The target was Crack-1, a transposable element protein from hard ticks (Ixodidae), or possibly one domain of it: MKSKLDNIEAIMTTVGCIESSVKEMSDKYDEVLTRMETQSADVTGLKKRMEKLEEKVDDQETKKLRQEINNLEQYSRQQNMEIHGLPQHTDEKLLDKINLLADELKIARLSEADVEAVHRLPLRGDKDASERIAPVLVRFSSRVTRDKWLSKKNELKGKQSKIFLNENLTAQNKYLLWRMKSKAKEKEYEFAWVKNGKLFVRRAPRSKIIRIASVDDLEKIR

The starting design was a 66-residue minibinder: MKIPTTPEEVRAEFDRLFAEAEAREASGEDSSEAAASGNSVFFSPGELARLMYDAEDFARLAREEQ

Co-folded model of the target and the binder:
């Protein structure tokens, strides 16, 4: 009788240890499942964040490339100048007209060797623009000659002729010029100008000069 | 403040600015040092005529900024 009771107690002790081990294993299994669920959610969340970052990087790379293309295009136009308000007529000889303007500006006349190209720009848009004078594009053989002409741009201001000399800006830089001048006027800046395809603002004669190279730089106009 | 995003809106804005620029020039009101140096924040009639020339490109660039 005593030896059978000892065996029953040993069996009961062993069953209790097995039950405790099974419960511990079950608890650890539940913890692993919870960790797996958390990790799966974290992986999904990381994948979504990665997709957003990849889209943002692609957008910034495209924006940077577009800006670099615009900078190169603007650089390629360093020998160009636009003449606005030059009276137009059939069978005109543009170089002769430009040289009359050179006489008025008291600078040397241009030979055919000084000019790589000269032509009227086509008027874009509808017929309502028919009263506007088509601008003349001049590509000089030398940037030095182009710069000489642009240095005289202020001597034409306020004259009866109403002729203007302008840098040949890219469409993107023309848009930026409008945005810059509009914001500078709103913020009561005194100065806004273009030089060598670059845009600048200045609040007052002794204030610092601020370069505006992109739409993002407009926030600098305070 | 309000950026025009269609060629029609762009032309309307520039027509308004052009009238203002012609009025300033006719009155002599824009005789400041900035205007004399060509560094004025105000557009000249010639500058605005150039911008109106490219209204379609301008509208496209305005839409791309948004």
């Amino acid at each position: 009788m005593k030896s059978k009771l000892d065996n029953i107690e040993a069996i009961m002790t062993t069953v209790g240890c097995i039950e405790s081990s099974v419960k511990e294993m079950s608890d650890k299994y539940d913890e692993v499942l919870t960790r797996m669920e958390t990790q799966s959610a974290d992986v999904t969340g990381l994948k979504k964040r990665m997709e957003k970052l990849e889209e943002k990087v692609d957008d910034q790379e495209t924006k940077k490339l577009r800006q670099e293309i615009n900078n190169l295009e603007q650089y390629s136009r360093q020998q160009n100048m636009e003449i606005h308000g030059l009276p137009q007529h059939t069978d005109e000889k543009l170089l002769d007209k430009i040289n009359l303007l050179a006489d008025e500006l008291k600078i040397a006349r241009l030979s055919e060797a000084d000019v790589e190209a000269v032509h009227r720009l086509p008027l874009r848009g509808d017929k309502d623009a028919s009263e506007r004078i088509a601008p003349v594009l001049v590509r000089f053989s030398s940037r030095v000659t182009r710069d000489k002409w642009l240095s005289k741009k202020n001597e034409l201001k306020g004259k009866q002729s109403k002729i203007f000399l302008n840098e040949n800006l890219t469409a993107q830089n023309k848009y930026l010029l409008w945005r810059m001048k509009s914001k500078a006027k709103e913020k009561e800046y005194e100065f806004a100008w273009v030089k060598n395809g670059k845009l600048f603002v200045r609040r007052a004669p002794r204030s610092k000069i601020i370069r505006i190279a992109s739409v993002d730089d407009l926030e600098k106009i305070r | 403040m309000k950026i025009p995003t269609t060629p029609e809106e762009v032309r309307a804005e520039f027509d308004r600015l052009f009238a203002e620029a012609e009025a300033r020039e006719a009155s002599g009101e824009d005789s400041s040092e900035a205007a004399a140096s060509g560094n004025s924040v105000f557009f000249s009639p010639g500058e605005l005529a150039r911008l109106m020339y490219d209204a379609e490109d301008f509208a496209r660039l305005a839409r791309e900024e948004q």

The site centred on a target helix carrying Lys174, Tyr175, Trp178, Arg179, Lys181 and Lys185, so it offered aromatic rings amid positive charges. Beside it lay target strands bearing His84, Asn166 and Phe191 to Trp193, and loops bearing Arg124 and Pro135. The binder had three helices, and the third made many of the contacts.

Every structure here was a model, and computation rather than experiment decided whether a change strengthened, weakened or maintained binding. Each step mutated the parent sequence, meaning the best design up to that point, and was compared with it.

## Step 1: positions 53 and 58

The pair p.Tyr53Ile/p.Phe58Leu was superior by the score and became the parent sequence. Both mutations sat in the binder's third helix. Tyr53 had rested against target Pro122 and Pro135 and hydrogen-bonded to the Pro122 backbone, whereas isoleucine kept only the Pro135 contact. Phe58 had lain against target Tyr175 and Trp178, and leucine kept both while adding Lys174.

Binder Ile3 lost its contact with target Trp178. A smaller hydrophobic side chain at 58 may have settled more easily between the target's rings, but the two mutations arrived together, so neither could claim the gain.

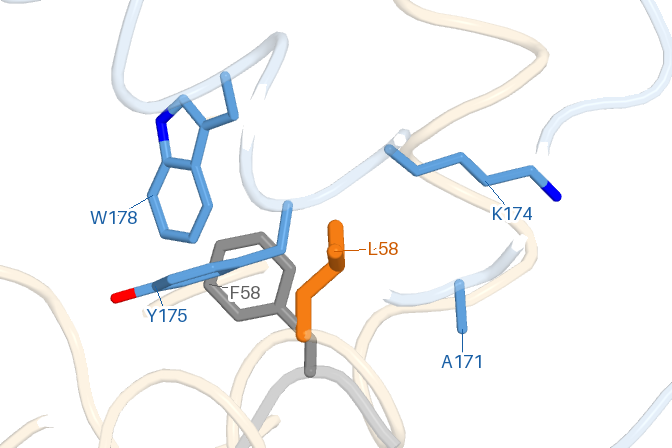
The p.Phe58Leu mutation, with the old side chain in gray, the new one in orange, and target Ala171, Lys174, Tyr175 and Trp178 in blue. Dashes in these pictures mark polar contacts in a single prediction; a bond that most other predictions lack is treated as absent in the text.

## Step 2: positions 4 and 11

With p.Pro4Tyr/p.Arg11Ile, the design was inferior by the score, and the parent sequence stayed. In the binder's opening loop, tyrosine touched target Trp178 just as proline had. In the first helix, Arg11 had formed a salt bridge with target Asp126, despite lying near the like charge of Arg132. Isoleucine found no lasting partner.

Binder Ile3 also let go of target Arg179, and binder Arg50 of target Leu169. The cost may have come from the missing salt bridge, or from a loop that was less constrained without its proline.

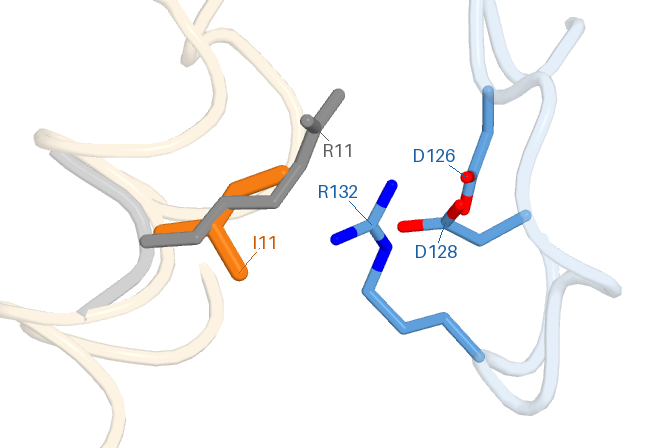
Binder position 11 in p.Arg11Ile, shown with target Asp126, Asp128 and Arg132.

## Step 3: position 62

The mutation p.Ala62Glu was expected to hurt binding and was dropped. Ala62, late in the third helix, had simply leaned on target Tyr175. Glutamate kept that contact, added a hydrogen bond to the tyrosine and formed a salt bridge with target Arg179.

However, binder Glu65, one turn along, lost those same two polar interactions. The new glutamate seemed to have taken over its neighbour's partners while placing two negative charges close together. A new salt bridge had to be weighed against the one it displaced.

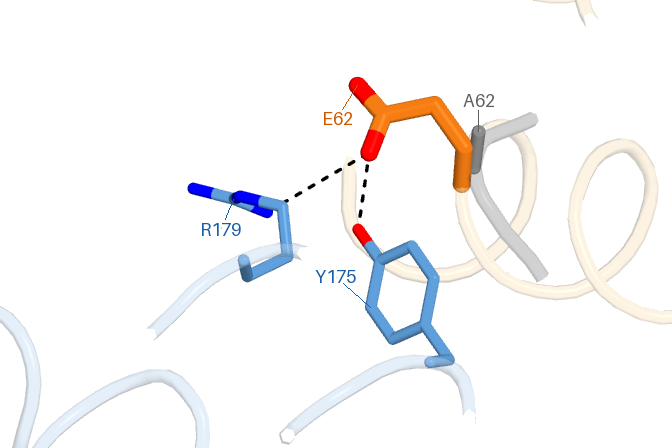
The p.Ala62Glu mutation beside target Tyr175 and Arg179.

## Step 4: positions 36 and 42

The score barely moved for p.Ala36Arg/p.Phe42Leu, so the parent sequence was retained. Position 36, in the second helix, only grazed target Asn154 with either side chain. In the following loop, Leu42 matched Phe42, lying against target Lys185 and making a backbone hydrogen bond to Lys181.

Binder Val41 gained a backbone hydrogen bond with target Glu190 and a contact with Ala192, without evident benefit. Position 42 apparently needed no ring to cover the lysine's hydrocarbon stem.

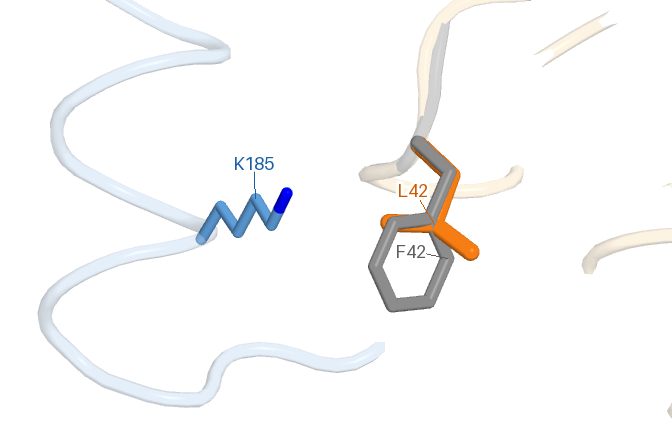
The p.Phe42Leu mutation next to target Lys185.

## Step 5: position 51

On its own, p.Leu51Phe was expected neither to help nor to hurt, and it was not kept. Leu51, in the third helix, had touched target Lys174, and the larger ring reached Leu177 and Trp178 as well.

Nearby contacts shifted in exchange. Binder Pro45 and Ala49 left target Phe164, with Ala49 meeting His84 instead. Binder Arg50 gained hydrogen bonds to target Asn166 and Lys174 but lost Leu169. There seemed to be room for a ring, although filling it brought no net gain.

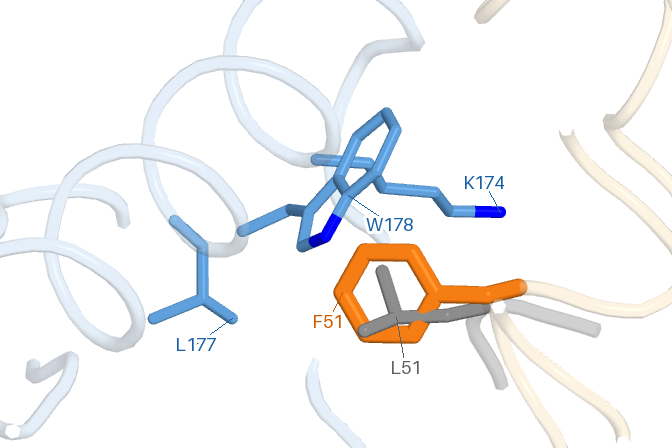
The p.Leu51Phe mutation among target Lys174, Leu177 and Trp178.

## Step 6: position 53

Next, p.Ile53Thr scored about level with the parent sequence, which remained in place. Isoleucine had sat against target Pro135, while the smaller, more polar threonine only brushed His84, Pro135 and Lys174. Binder Asp54 gained some packing against target Lys174. Since loosening the proline contact cost so little, position 53 probably carried little of the interface.

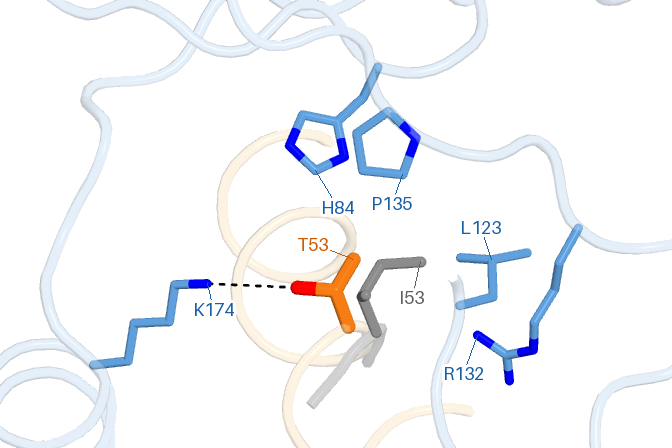
The p.Ile53Thr mutation, with target His84, Leu123, Arg132, Pro135 and Lys174 around it.

## Step 7: positions 41 and 50

The combination p.Val41Leu/p.Arg50Leu was neither superior nor inferior by the score and was set aside. In the binder loop, Val41 had nestled among target Ala184, Lys185, Tyr189, Glu190 and Phe191. Leucine lost the last two, although binder Asn39 picked up Phe191.

In the third helix, Leu50 kept the arginine's contacts with target Asn166, Leu169 and Lys174 and added His84, while binder Asp54 again packed against Lys174. Both mutations may have been harmless, or a gain at one position may have hidden a loss at the other.

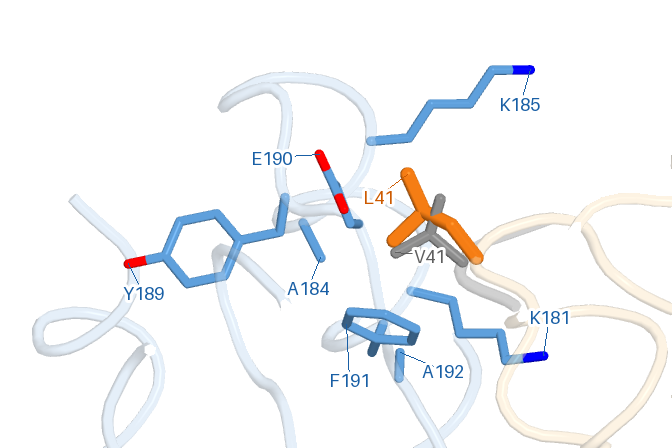
The p.Val41Leu mutation beside target Lys181, Ala184, Lys185 and the stretch from Tyr189 to Ala192.

## Step 8: position 14

The mutation p.Phe14Glu was far inferior by the score and was discarded. Phe14, in the first helix, had rested on target Trp178, but glutamate held no stable contact with the target.

The disturbance spread. Binder Glu13 moved against target Trp178, and binder Arg16 and Arg50 came near the like charges of target Lys185 and Lys153, respectively. Binder Glu22 lost its salt bridge to target Lys162, Phe42 its backbone hydrogen bond to target Lys181, and Pro45 its contact with target Phe164. This suggested that Phe14 both covered the tryptophan and helped hold the binder in position, a job poorly suited to a charged group that prefers water.

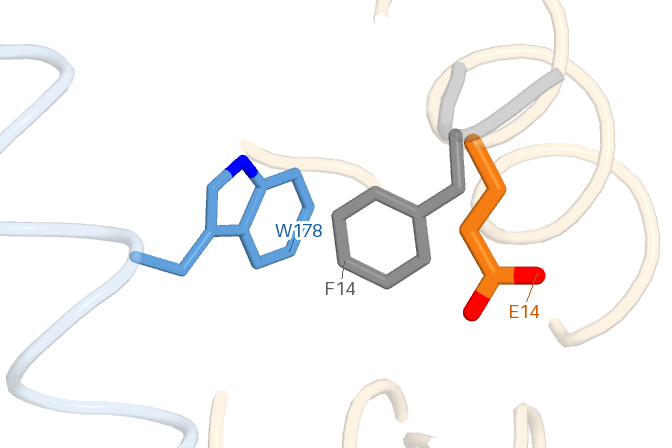
The p.Phe14Glu mutation near target Trp178.

## Step 9: position 50

The single mutation p.Arg50Met was expected to help binding, and it was carried into the new parent sequence. Methionine touched the same target residues as arginine had: Asn166, Leu169 and Lys174. Elsewhere, binder Phe18 gained a contact with target Phe164, and binder Asp54 packed against Lys174.

A plausible reading was that methionine preserved a long, flexible side chain while removing a positive charge beside the target's lysine. Leucine had also removed that charge in step 7 without a gain, so either shape mattered too or the accompanying mutation at 41 had masked the benefit.

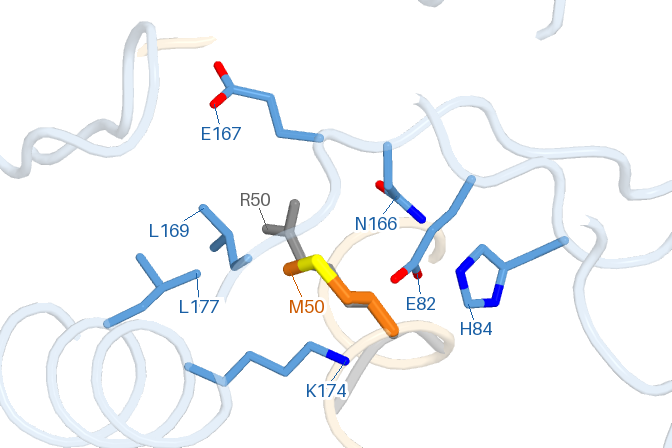
The p.Arg50Met mutation amid target residues including His84, Asn166, Leu169 and Lys174.

## Step 10: positions 51 and 53

Against this parent sequence, p.Leu51Phe/p.Ile53Tyr made little difference to the score and was not adopted. Phe51 again extended from target Lys174 to Leu177 and Trp178, while binder Val10 lost its contact with that tryptophan.

Ile53 had touched target Leu123 and Pro135. The restored tyrosine met Leu121, Pro122 and Pro135 and recovered its hydrogen bond to the Pro122 backbone. Tolerance of tyrosine hinted that Leu58 had mattered more in step 1, though that mutation was never tested alone.

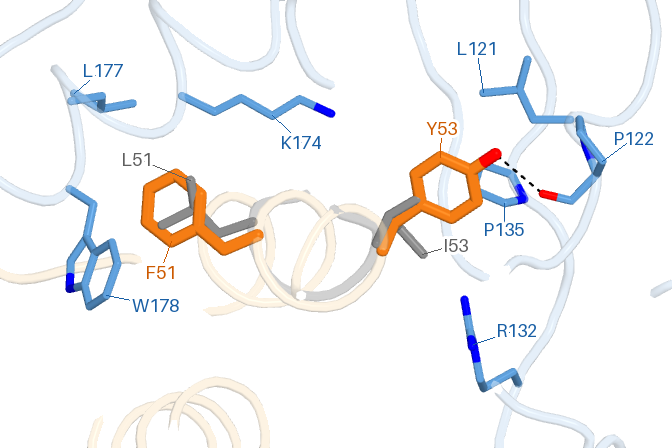
The p.Leu51Phe/p.Ile53Tyr pair, with target residues including Pro122, Pro135, Lys174 and Trp178.

## Step 11: positions 47 and 51

Predicted binding was essentially unchanged by p.Glu47Asp/p.Leu51Phe, and the parent sequence stood. Near the start of the third helix, aspartate preserved the glutamate's salt bridge to target Lys181, presumably because the flexible lysine could reach the shorter acid.

Phe51 added target Leu177 and Trp178 to its Lys174 contact, and binder Val10 once more lost Trp178. A new salt bridge between binder Glu56 and target Arg124 did not tip the balance.

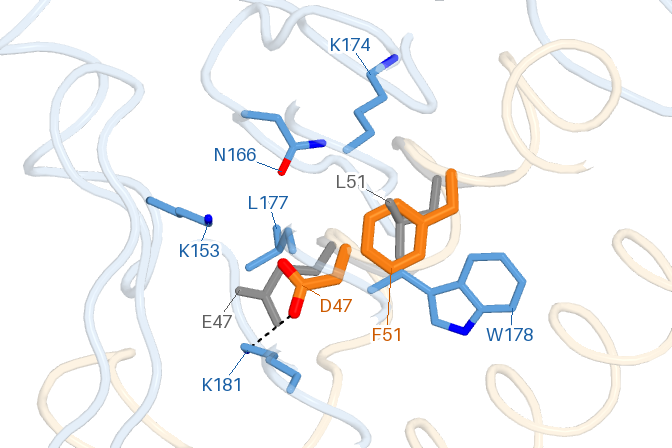
The p.Glu47Asp/p.Leu51Phe pair, with target residues including Lys174, Leu177, Trp178 and Lys181.

## Step 12: positions 52 and 54

The third-helix pair p.Met52Glu/p.Asp54Ser produced a comparable score and was left behind. Position 52 hardly reached target Arg132 as either methionine or glutamate, so the added charge formed no salt bridge. Asp54 had both packed against target Lys174 and paired with its charge, whereas serine offered only a hydrogen bond.

Binder Phe18 also lost target Phe164, and binder Ile53 lost target Pro135. The contacts did not explain why these losses cost so little, but the salt bridge at 54 appeared dispensable in this combination.

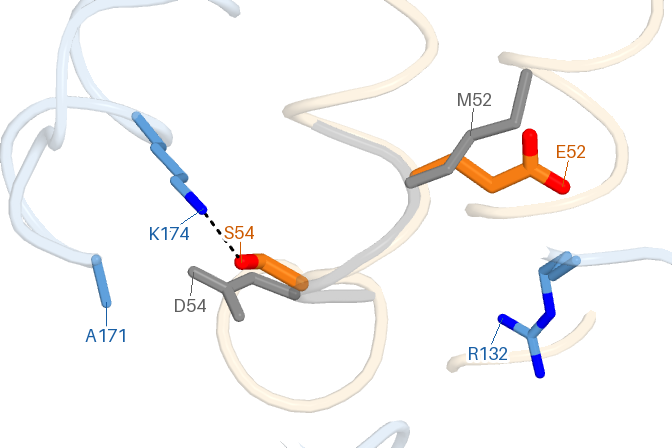
The p.Met52Glu/p.Asp54Ser pair beside target Arg132, Ala171 and Lys174.

## Step 13: position 51

Tested alone in the Met50 background, p.Leu51Phe was expected to leave binding much as it was, so Leu51 stayed. The ring again added target Leu177 and Trp178 to Lys174, and binder Val10 again lost Trp178.

Binder Ala35 gained a backbone hydrogen bond to target Lys157, Glu47 packed against target Lys181, and Glu56 paired with target Arg124. Across both backgrounds, phenylalanine seemed to redistribute contacts without improving the overall fit.

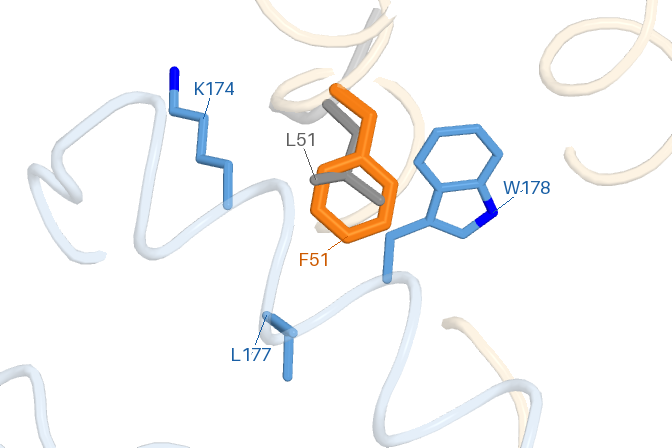
The p.Leu51Phe mutation in the Met50 background, facing target Lys174, Leu177 and Trp178.

## Step 14: positions 36 and 47

For p.Ala36Leu/p.Glu47Asp, the score was about the same, and neither mutation was retained. Leucine at 36 merely skimmed target Asn154, as alanine and arginine had, which suggested a position at the edge of the interface. Asp47 again held the salt bridge to target Lys181. Binder Glu56 paired with target Arg124, still without a clear advantage.

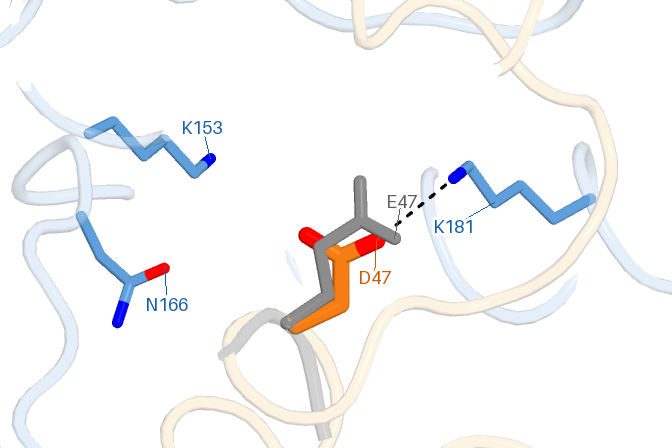
The p.Glu47Asp mutation with target Lys153, Asn166 and Lys181.

## Step 15: position 31

The mutation p.Ser31Asn was expected to be neutral, and the parent sequence was kept. Position 31 lay in the loop between the binder's first two helices, where neither residue made sustained contact with the target. Exchanging small polar side chains there probably left the interface undisturbed.

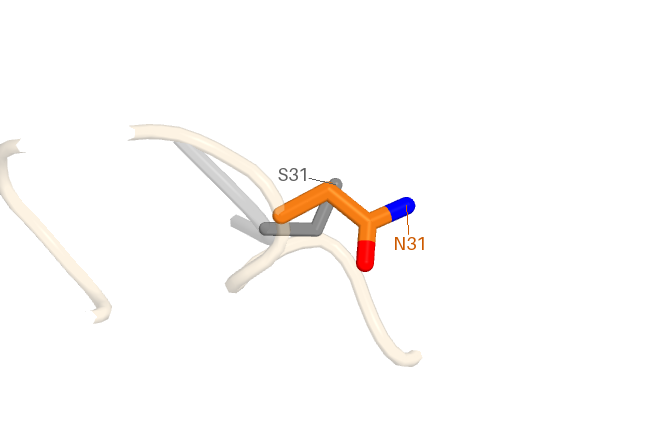
The p.Ser31Asn mutation, with no target residue close enough to be drawn.

## What the target wanted

The best design came from step 9 and carried p.Arg50Met/p.Tyr53Ile/p.Phe58Leu. It was superior to the starting design by the score, and its interface was predicted with confidence.

Its sequence was: MKIPTTPEEVRAEFDRLFAEAEAREASGEDSSEAAASGNSVFFSPGELAMLMIDAEDLARLAREEQ

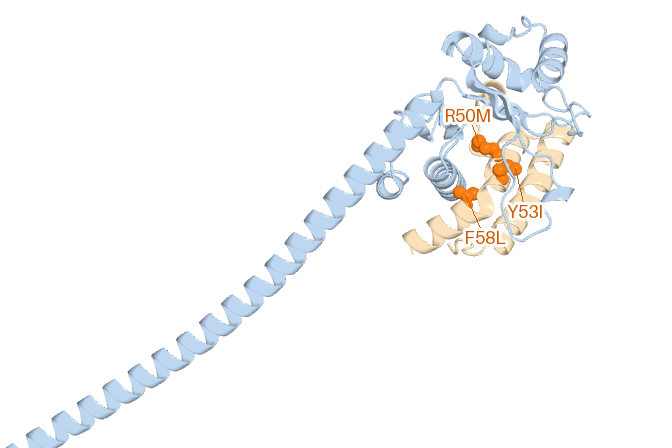
The whole final complex, with the target in pale blue, the binder in pale orange and the side chains that differ from the start as orange spheres.

The predictions favored hydrophobic cover for target Trp178 and Tyr175. Binder Phe14 gave the strongest evidence, and it shared the tryptophan with Ile3, Pro4, Val10, Phe43 and Leu58, while Leu58, Leu61 and Ala62 lined the tyrosine. At binder position 50, against target Asn166, Leu169 and Lys174, uncharged methionine was preferred to arginine.

Around this core, the models placed binder acids opposite target bases: Glu47 with Lys181, Asp54 with Lys174, Asp57 with Arg124 and Glu65 with Arg179. Aspartate at 47 and serine at 54 were tolerated in the combinations tried. The binder loop from 39 to 43 supplied backbone hydrogen bonds and nonpolar contacts, while positions 31, 36, 51 and 53 accepted alternatives with little effect.

The predictions argued most strongly against an acid in place of Phe14. They also disfavored a glutamate at 62 competing with Glu65, and the joint replacement of Pro4 and Arg11 with tyrosine and isoleucine. Extra contacts alone were a poor guide, because those gained by one side chain often came as a neighbour lost its own.